Design review of a nanobody against an excisionase-family DNA-binding domain from Bradyrhizobium

One tyrosine stood out on this target: it was the only aromatic residue at the site where the nanobody was modelled to sit. It lay on a strand beside an arginine and an alanine, flanked by a loop carrying a glutamate and by a helix rich in acidic residues. The target was a DNA-binding domain-containing protein of the excisionase family, possibly one domain of a longer protein. Every structure and every effect on binding described here was computed by a prediction model, and none was measured in a laboratory.

Target sequence: MADNDNNKQRRLVEFKDGCRYGKFGKTKAYELIAQERIRAYKMGGKTLIDLDSIDEYHASLPRVESRAML

Starting nanobody: QVQLQESGGGLVQAGDSLRLSCAASGRTRSINSMGWFRQAPGKEREFVAGIRWLRGTTHYADFVKGRFTISRDNVKNTVYLQMNSLKPEDTAVYYCAASRSAYDLDSEKRVSYWGQGTQVTVSS

A model of the two together, with the target as the first chain:
Amino acid sequence: MADNDNNKQRRLVEFKDGCRYGKFGKTKAYELIAQERIRAYKMGGKTLIDLDSIDEYHASLPRVESRAML
Amino acid sequence: QVQLQESGGGLVQAGDSLRLSCAASGRTRSINSMGWFRQAPGKEREFVAGIRWLRGTTHYADFVKGRFTISRDNVKNTVYLQMNSLKPEDTAVYYCAASRSAYDLDSEKRVSYWGQGTQVTVSS
Repeated sequence: MADNDNNKQRRLVEFKDGCRYGKFGKTKAYELIAQERIRAYKMGGKTLIDLDSIDEYHASLPRVESRAML
Repeated sequence: QVQLQESGGGLVQAGDSLRLSCAASGRTRSINSMGWFRQAPGKEREFVAGIRWLRGTTHYADFVKGRFTISRDNVKNTVYLQMNSLKPEDTAVYYCAASRSAYDLDSEKRVSYWGQGTQVTVSS
């Protein structure tokens, strides 16, 4: 039985906590938001970041290349 | 870059089913979602269905009404569109789409890569 994402609660945190979780600074976070690489939402005057989108961003990162080649 | 190759289109009768496939190749690591759009003659291209790659979250245009199901095979880097209870108004070119956006793929503005399209024709 597949999970039904329509019933899943979003995991939103304040911007600062999102940066801490994602291991990036404020400048990088704004870049990622502007590029739609992570999901962010307004709540009043606050910017909230979706932790699942940070996990997705991390999954997309390239591996550090090995110099042990053919 | 990313190349998308659709297959499975054809001519069917109203009420029939058809399954479209779209294989992604190239630099697919940056793809966050894939989906399907369609364009009927004389109409604008419109969203049909989308799926987020990592978690498999799906979403559909209202006109689908449960008749179509999007799914994926992560091993083959392939998405599928199962189309049941086809109607003549479903006649269109169906395009596979891939998006680098973290938001749900639900408009052309988020599409990063397009397939060449596959014709689906539903006769009455």

Numbering ran sequentially along each chain as shown, not by an antibody scheme. The tyrosine was target Tyr41, next to target Arg39 and Ala40; the loop glutamate was target Glu36, and the helix acids were target Asp52, Asp55 and Glu56. In the starting model, the binder's first loop placed Arg29 against target Ser60, and its second loop set Leu54 and Arg55 over the acidic helix. Its third loop ran along the strand through Ser101, Ala102 and Tyr103. Each mutant below was compared with the parent, meaning the best design up to that point.

1. The first mutant combined p.Tyr103Phe and p.Arg110Val, both in the binder's third loop. Its predicted affinity fell far below the parent's, and the starting design remained the parent. Tyr103 had packed on target Glu36, Arg39 and Tyr41, and its side chain had hydrogen-bonded to the backbone of target Ala40; Arg110 had formed a salt bridge with target Glu36. The model found no reliable placement for the mutant. Phenylalanine lacks the hydroxyl and valine lacks the charge, so either loss may have contributed, and the pair could not be separated.

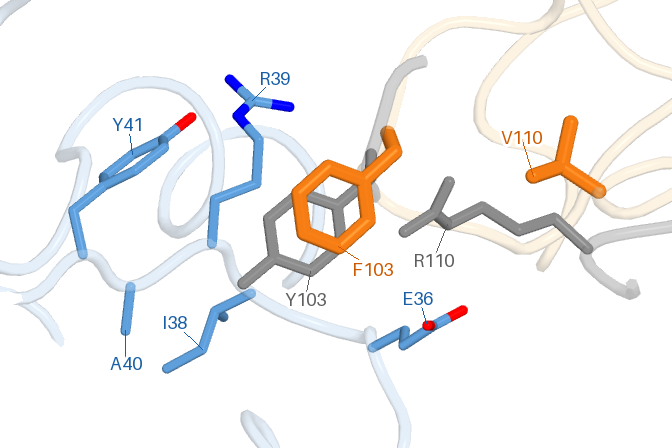
Close-up of p.Tyr103Phe and p.Arg110Val near target Glu36, Arg39, Ala40 and Tyr41, with the old side chains in gray, the new ones in orange and the target's residues in blue. Dashes in these pictures mark polar contacts in a single prediction; the description keeps to bonds found in a majority of the models.

2. The next mutant carried p.Ser101Lys alone, in the third loop. It scored far below the parent, which was kept. Ser101 had hydrogen-bonded to target Glu36, whereas the lysine mutant had no trustworthy modelled pose. A positive side chain should suit a glutamate on charge grounds, so the contacts did not explain the size of the fall.

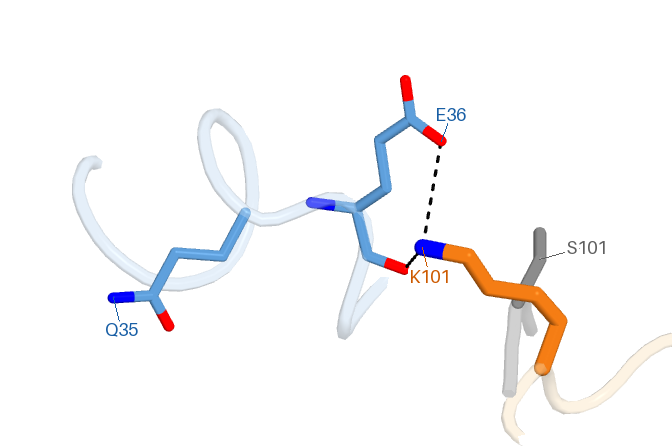
Close-up of p.Ser101Lys beside target Gln35 and Glu36.

3. Here p.Asn32Ile, in the first loop, was paired with p.Ser101Lys. Predicted affinity rose above the parent's, and this double mutant became the new parent. Asn32 had made only slight contact with target Glu56, while Ile32 packed against it; Lys101 packed on target Glu36 in place of the serine's hydrogen bond. Binder Arg52 also gained a salt bridge with target Glu56, and Leu54 reached target Asp55, though Arg55 lost its packing on target Asp52. Since the lysine alone had scored so poorly, the isoleucine appeared to matter in its company, perhaps through added nonpolar packing; it was not tested by itself.

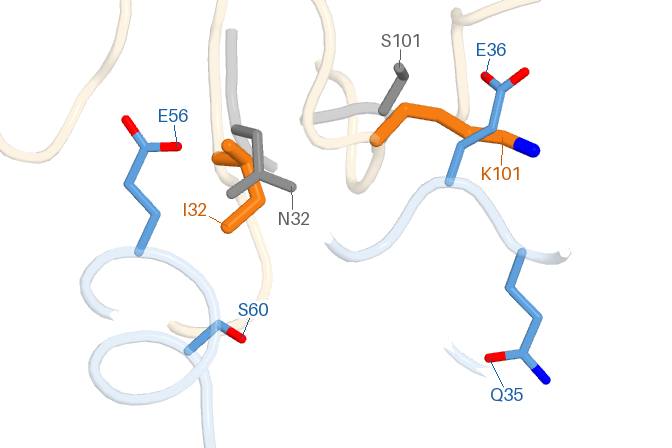
Close-up of p.Asn32Ile and p.Ser101Lys near target Gln35, Glu36, Glu56 and Ser60.

4. Two substitutions, p.Ile32Gln in the first loop and p.Ile51Tyr in the second, were made together. The mutant scored far below the parent and was not carried forward. Ile32 had packed on target Glu56, while Ile51 had no lasting contact with the target. The new model was too uncertain to show what replaced them. A polar side chain at 32 or a larger one at 51 might have been poorly tolerated, but the pair left that open.

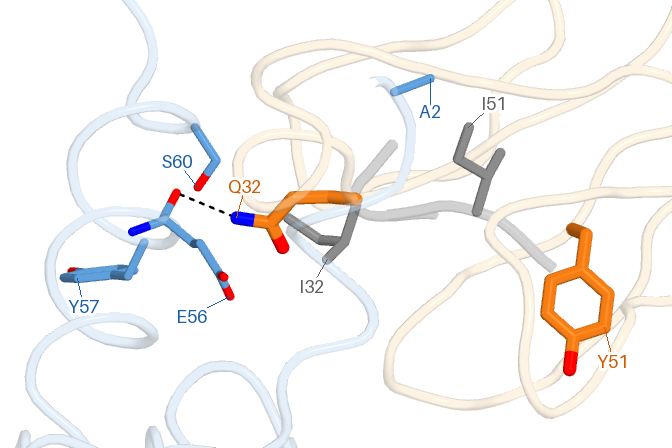
Close-up of p.Ile32Gln and p.Ile51Tyr, with target Ala2, Glu56, Tyr57 and Ser60 drawn.

5. In the second loop, p.Leu54Asp was tested alone. Predicted affinity fell by a large margin, so the parent was unchanged. Leu54 had packed on target Asp55 and Glu56, and the mutant lost any dependable pose. The likely reason was charge: the substitution put an acid where the target already presented two.

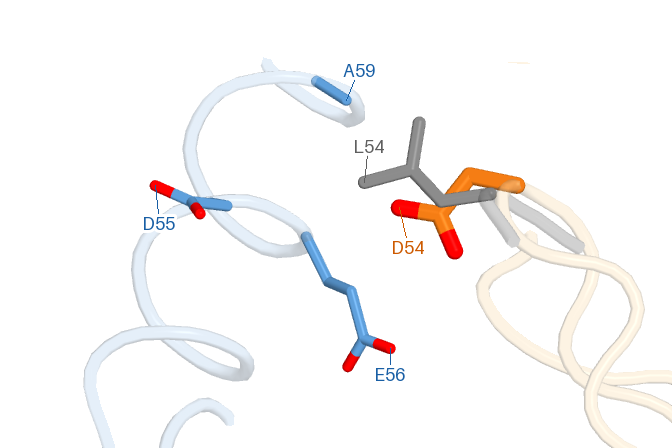
Close-up of p.Leu54Asp, laid onto the parent's pose, near target Asp55, Glu56 and Ala59.

6. At the start of the third loop, p.Arg100Tyr was the sole substitution. This mutant scored below the parent, a plain drop rather than a collapse, and was set aside. Arg100 had sat near target Arg37, two like charges close together, and Tyr100 made only slight contact with that same residue. Removing the like charge might have been expected to help, so the contacts left the fall unexplained.

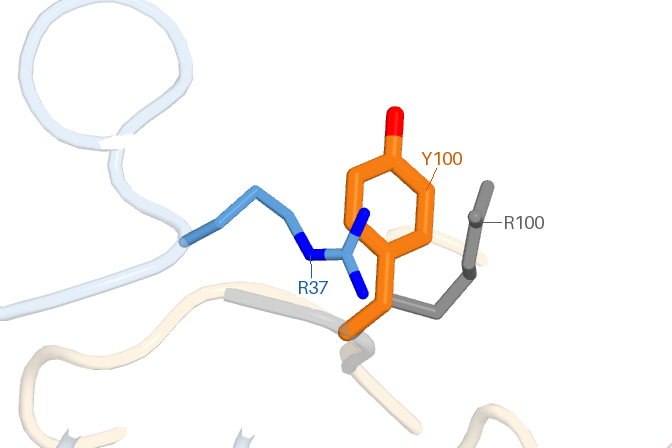
Close-up of p.Arg100Tyr beside target Arg37.

7. The same position then received p.Arg100Lys. Predicted affinity was about level with the parent's, and the arginine was retained. Lys100 had no steady contact with the target, whereas Arg100 had lain close to target Arg37. Both side chains are long and positively charged, which may be why the exchange mattered so little.

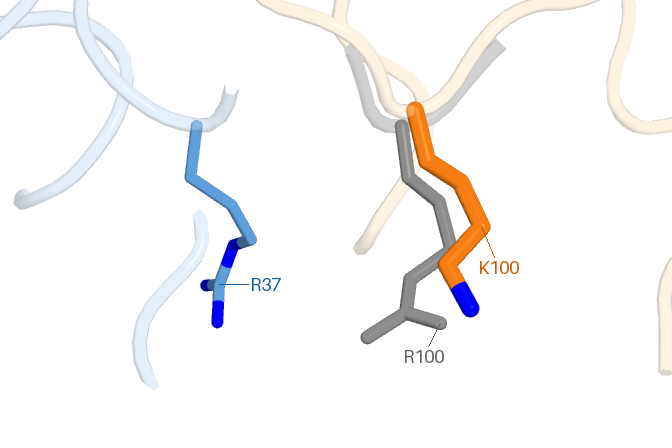
Close-up of p.Arg100Lys beside target Arg37.

8. This mutant joined p.Arg52Ile, in the second loop, to p.Tyr103Phe, in the third. It fell far short of the parent in predicted affinity, and the parent stood. Arg52 had formed a salt bridge with target Glu56 while lying close to the like-charged target Arg39; Tyr103 had its packing and its hydrogen bond to the backbone of target Ala40. No dependable pose emerged for the mutant. Losing a positive charge near an acid and losing a hydroxyl were both plausible causes, with no way to divide them.

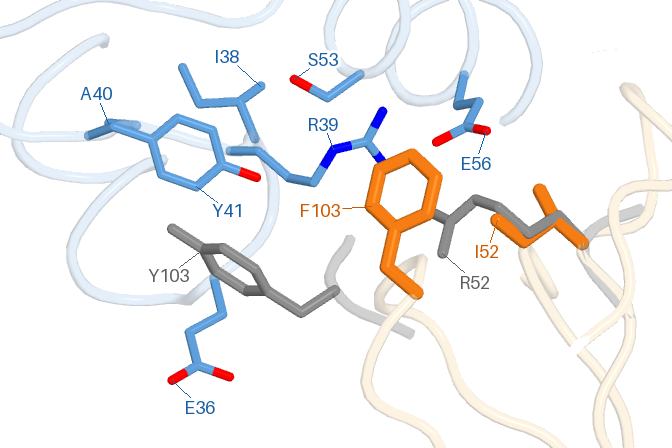
Close-up of p.Arg52Ile and p.Tyr103Phe, laid onto the parent's pose, near target Glu36, Arg39, Ala40, Tyr41 and Glu56.

9. Next came p.Trp53Leu, in the second loop. The mutant scored above the parent and replaced it. Neither Trp53 nor Leu53 made steady contact with the target. The one change seen nearby was that binder Arg52 now packed on target Arg39. Any benefit was therefore indirect, and the contacts gave no clear account of it.

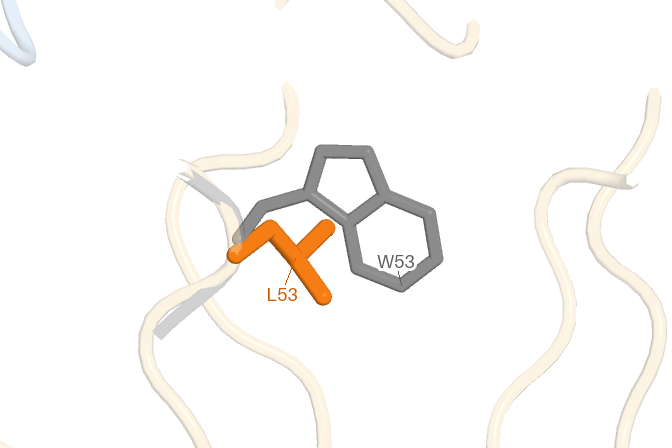
Close-up of p.Trp53Leu, where no target residue was close enough to be drawn.

10. In the third loop, p.Ala102Leu was introduced alone. Predicted affinity dropped far below the parent's, and the alanine was kept. Ala102 had packed on target Arg37 and Ile38, and its backbone had hydrogen-bonded to target Glu36 and Arg39. With leucine the model gave no reliable arrangement. The probable reason was size: a larger side chain may not have fitted where the loop ran so close to the target.

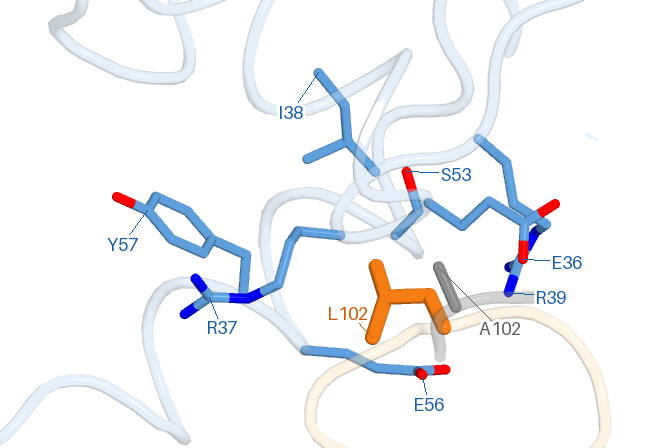
Close-up of p.Ala102Leu near target Glu36, Arg37, Ile38 and Arg39.

11. One residue along, p.Tyr103Ile was tested by itself. The mutant scored far below the parent, which did not change. Ile103 still packed on target Glu36 and Arg39, but contact with target Tyr41 and the hydrogen bond to the backbone of target Ala40 were gone. Binder Lys101 gained a salt bridge with target Glu36, while Arg52 lost its packing on target Arg39 and Ala102 its packing on target Ile38. Isoleucine has neither a ring nor a hydroxyl, which fits the losses.

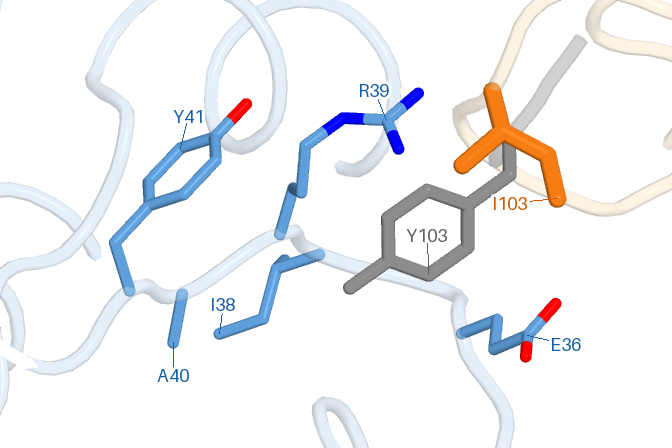
Close-up of p.Tyr103Ile near target Glu36, Arg39, Ala40 and Tyr41.

12. Attention returned to position 101 with p.Lys101Leu. Predicted affinity barely differed from the parent's, and the lysine was kept. Lys101 had packed on target Glu36; Leu101 only skimmed target Gln35 and Glu36. The lysine's charge therefore seemed to count for little here, in keeping with its having packed on the glutamate without a salt bridge.

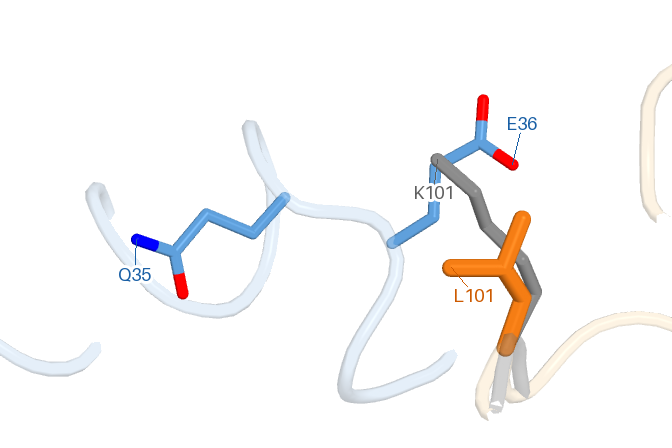
Close-up of p.Lys101Leu beside target Gln35 and Glu36.

13. The next substitution was p.Tyr103Leu, again alone. It brought a large fall in predicted affinity, and the parent was retained. Leu103 packed only on target Arg39, losing target Glu36 and Tyr41 as well as the hydrogen bond to the backbone of target Ala40. A new salt bridge between binder Lys101 and target Glu36 did not make up the difference. Like isoleucine, leucine offered no hydroxyl and no aromatic ring.

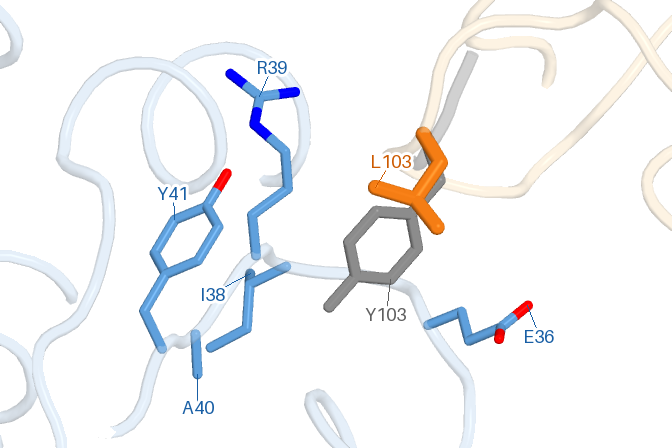
Close-up of p.Tyr103Leu near target Glu36, Arg39, Ala40 and Tyr41.

14. A first-loop substitution, p.Ser30Met, was combined with p.Tyr103Phe. The mutant scored far below the parent and was dropped. Residue 30 made slight contact with target Ser60 before and after. Phe103 kept its packing on target Glu36 and Arg39 but lost target Tyr41 and the hydrogen bond to target Ala40. Binder Asp104 also came close to the like-charged target Asp5. The missing hydroxyl was the likelier cause, though methionine was not tested separately.

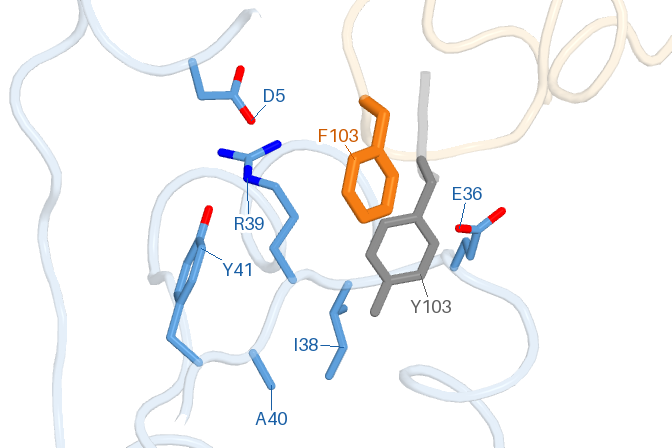
Close-up of p.Tyr103Phe near target Asp5, Glu36, Arg39, Ala40 and Tyr41.

15. Another pair set p.Ser30Gly beside p.Tyr103Leu. Predicted affinity again fell far below the parent's, leaving the parent in place. The whole binder shifted on the target: Arg29 packed on target Pro62 and Leu54 on target Ala59, while Leu103 held only target Arg39. Gly30, like Ser30, made slight contact with target Ser60. Leucine at 103 had been as damaging alone, so it could account for the fall, and the glycine's share remained unknown.

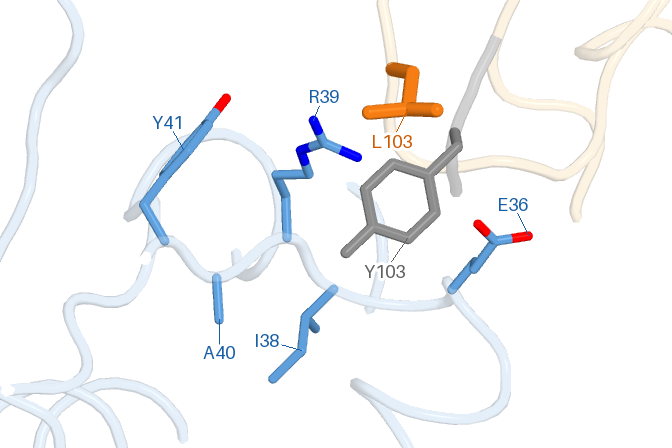
Close-up of p.Tyr103Leu near target Glu36, Arg39, Ala40 and Tyr41.

16. Both p.Lys101Leu and p.Tyr103Gly were made in the third loop. The result lay far below the parent in predicted affinity, and the parent was kept. Leu101 packed on target Glu36, much as the lysine had, but Gly103 did little more than graze target Arg39 and Glu56. Binder Arg52 moved away from target Arg39, and binder Arg110 came near it, like charge to like. As p.Lys101Leu alone had been neutral, the loss pointed to the glycine, which has no side chain to pack or hydrogen-bond.

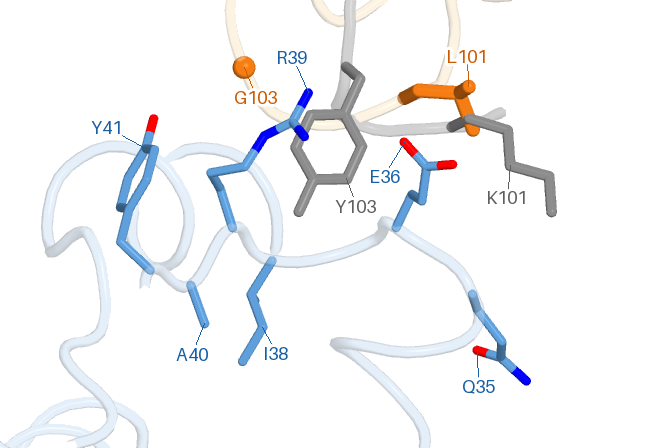
Close-up of p.Lys101Leu and p.Tyr103Gly near target Glu36, Arg39, Ala40 and Tyr41.

17. In the first loop, p.Arg29Ser was joined with p.Ile32Tyr. Predicted affinity fell steeply, and neither substitution was adopted. Arg29 had packed on target Ser60 and hydrogen-bonded to the backbone of target Leu61; Ser29 made only slight contact with target Ser60. Tyr32 left target Glu56 and instead packed on and hydrogen-bonded to target Arg37. The shorter serine probably could not replace the arginine's reach, but the tyrosine's effect could not be told apart from it.

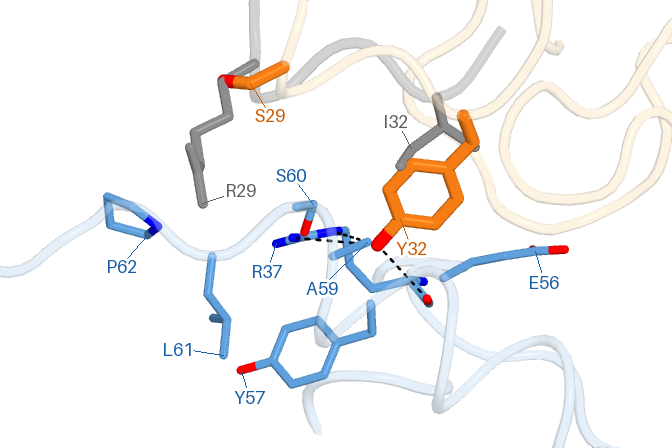
Close-up of p.Arg29Ser and p.Ile32Tyr near target Arg37, Glu56, Ser60 and Leu61.

18. The mutant here held p.Arg55Lys, in the second loop, and p.Tyr103Leu, in the third. It scored far below the parent, which was unchanged. Arg55 had formed salt bridges with target Asp52 and Asp55, and Tyr103 had its usual contacts; the model offered no confident replacement for either set. Leucine at 103 was already known to bring a large predicted loss, so the effect of lysine at 55 stayed hidden.

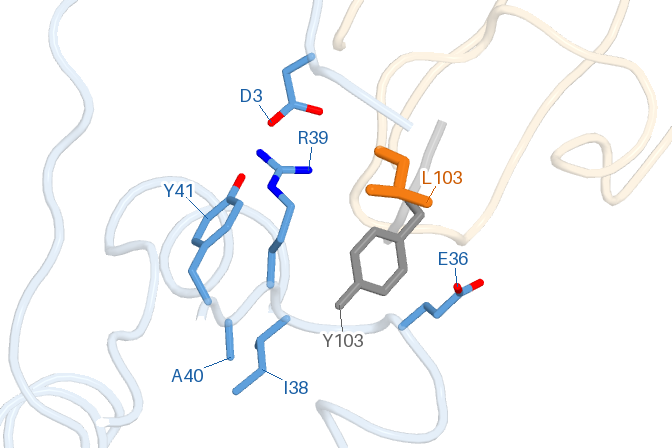
Close-up of p.Tyr103Leu near target Glu36, Arg39, Ala40 and Tyr41.

The best design overall was the parent set by the ninth mutant, carrying p.Asn32Ile, p.Trp53Leu and p.Ser101Lys. Its predicted affinity was far above that of the starting nanobody.

Best design: QVQLQESGGGLVQAGDSLRLSCAASGRTRSIISMGWFRQAPGKEREFVAGIRLLRGTTHYADFVKGRFTISRDNVKNTVYLQMNSLKPEDTAVYYCAASRKAYDLDSEKRVSYWGQGTQVTVSS

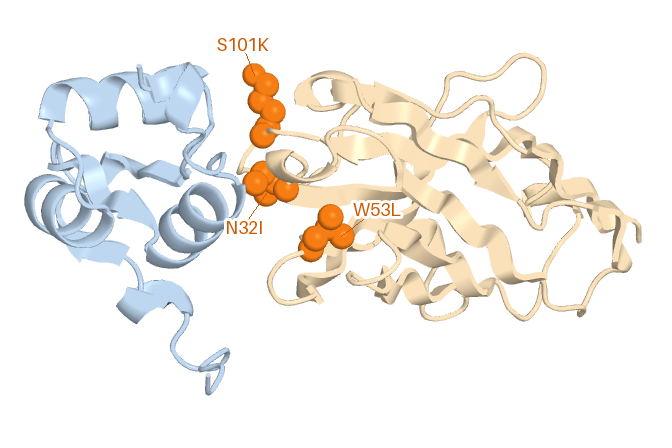
The whole complex, with the target in pale blue, the binder in pale orange and the side chains that differ from the start shown as orange spheres.

What this target wanted from a binder, as far as the predictions went, was first a tyrosine at binder position 103. It packed on target Glu36, Arg39 and Tyr41 and hydrogen-bonded to the backbone of target Ala40. Isoleucine and leucine each failed alone, glycine failed beside an otherwise neutral change, and phenylalanine failed in every pairing, though it was never isolated. Next to it, the predictions favored a small residue at 102, where alanine let the backbone bond to the target and leucine, the only alternative tried, did badly.

Over the acidic helix, they favored a nonpolar side chain at 54 and argued against an acid there. Arginines at 52 and 55 matched the target's acids in charge, and Arg29 reached the far end of the site, but replacements at all three were tested only in pairs, so their individual worth was unproven. Isoleucine at 32 looked useful alongside Lys101; glutamine and tyrosine there were tried only with other changes.

Other positions allowed more freedom or depended on context. At 101, lysine hurt the starting design, yet lysine and leucine were about equal once Ile32 was present. At 100, arginine and lysine were interchangeable and tyrosine was worse. Leucine at 53 helped without touching the target, a reminder that contacts alone did not explain every prediction. The soundest course was to keep Tyr103, Ala102 and Leu54, avoid adding acids opposite the target's acidic helix, and test the paired substitutions singly.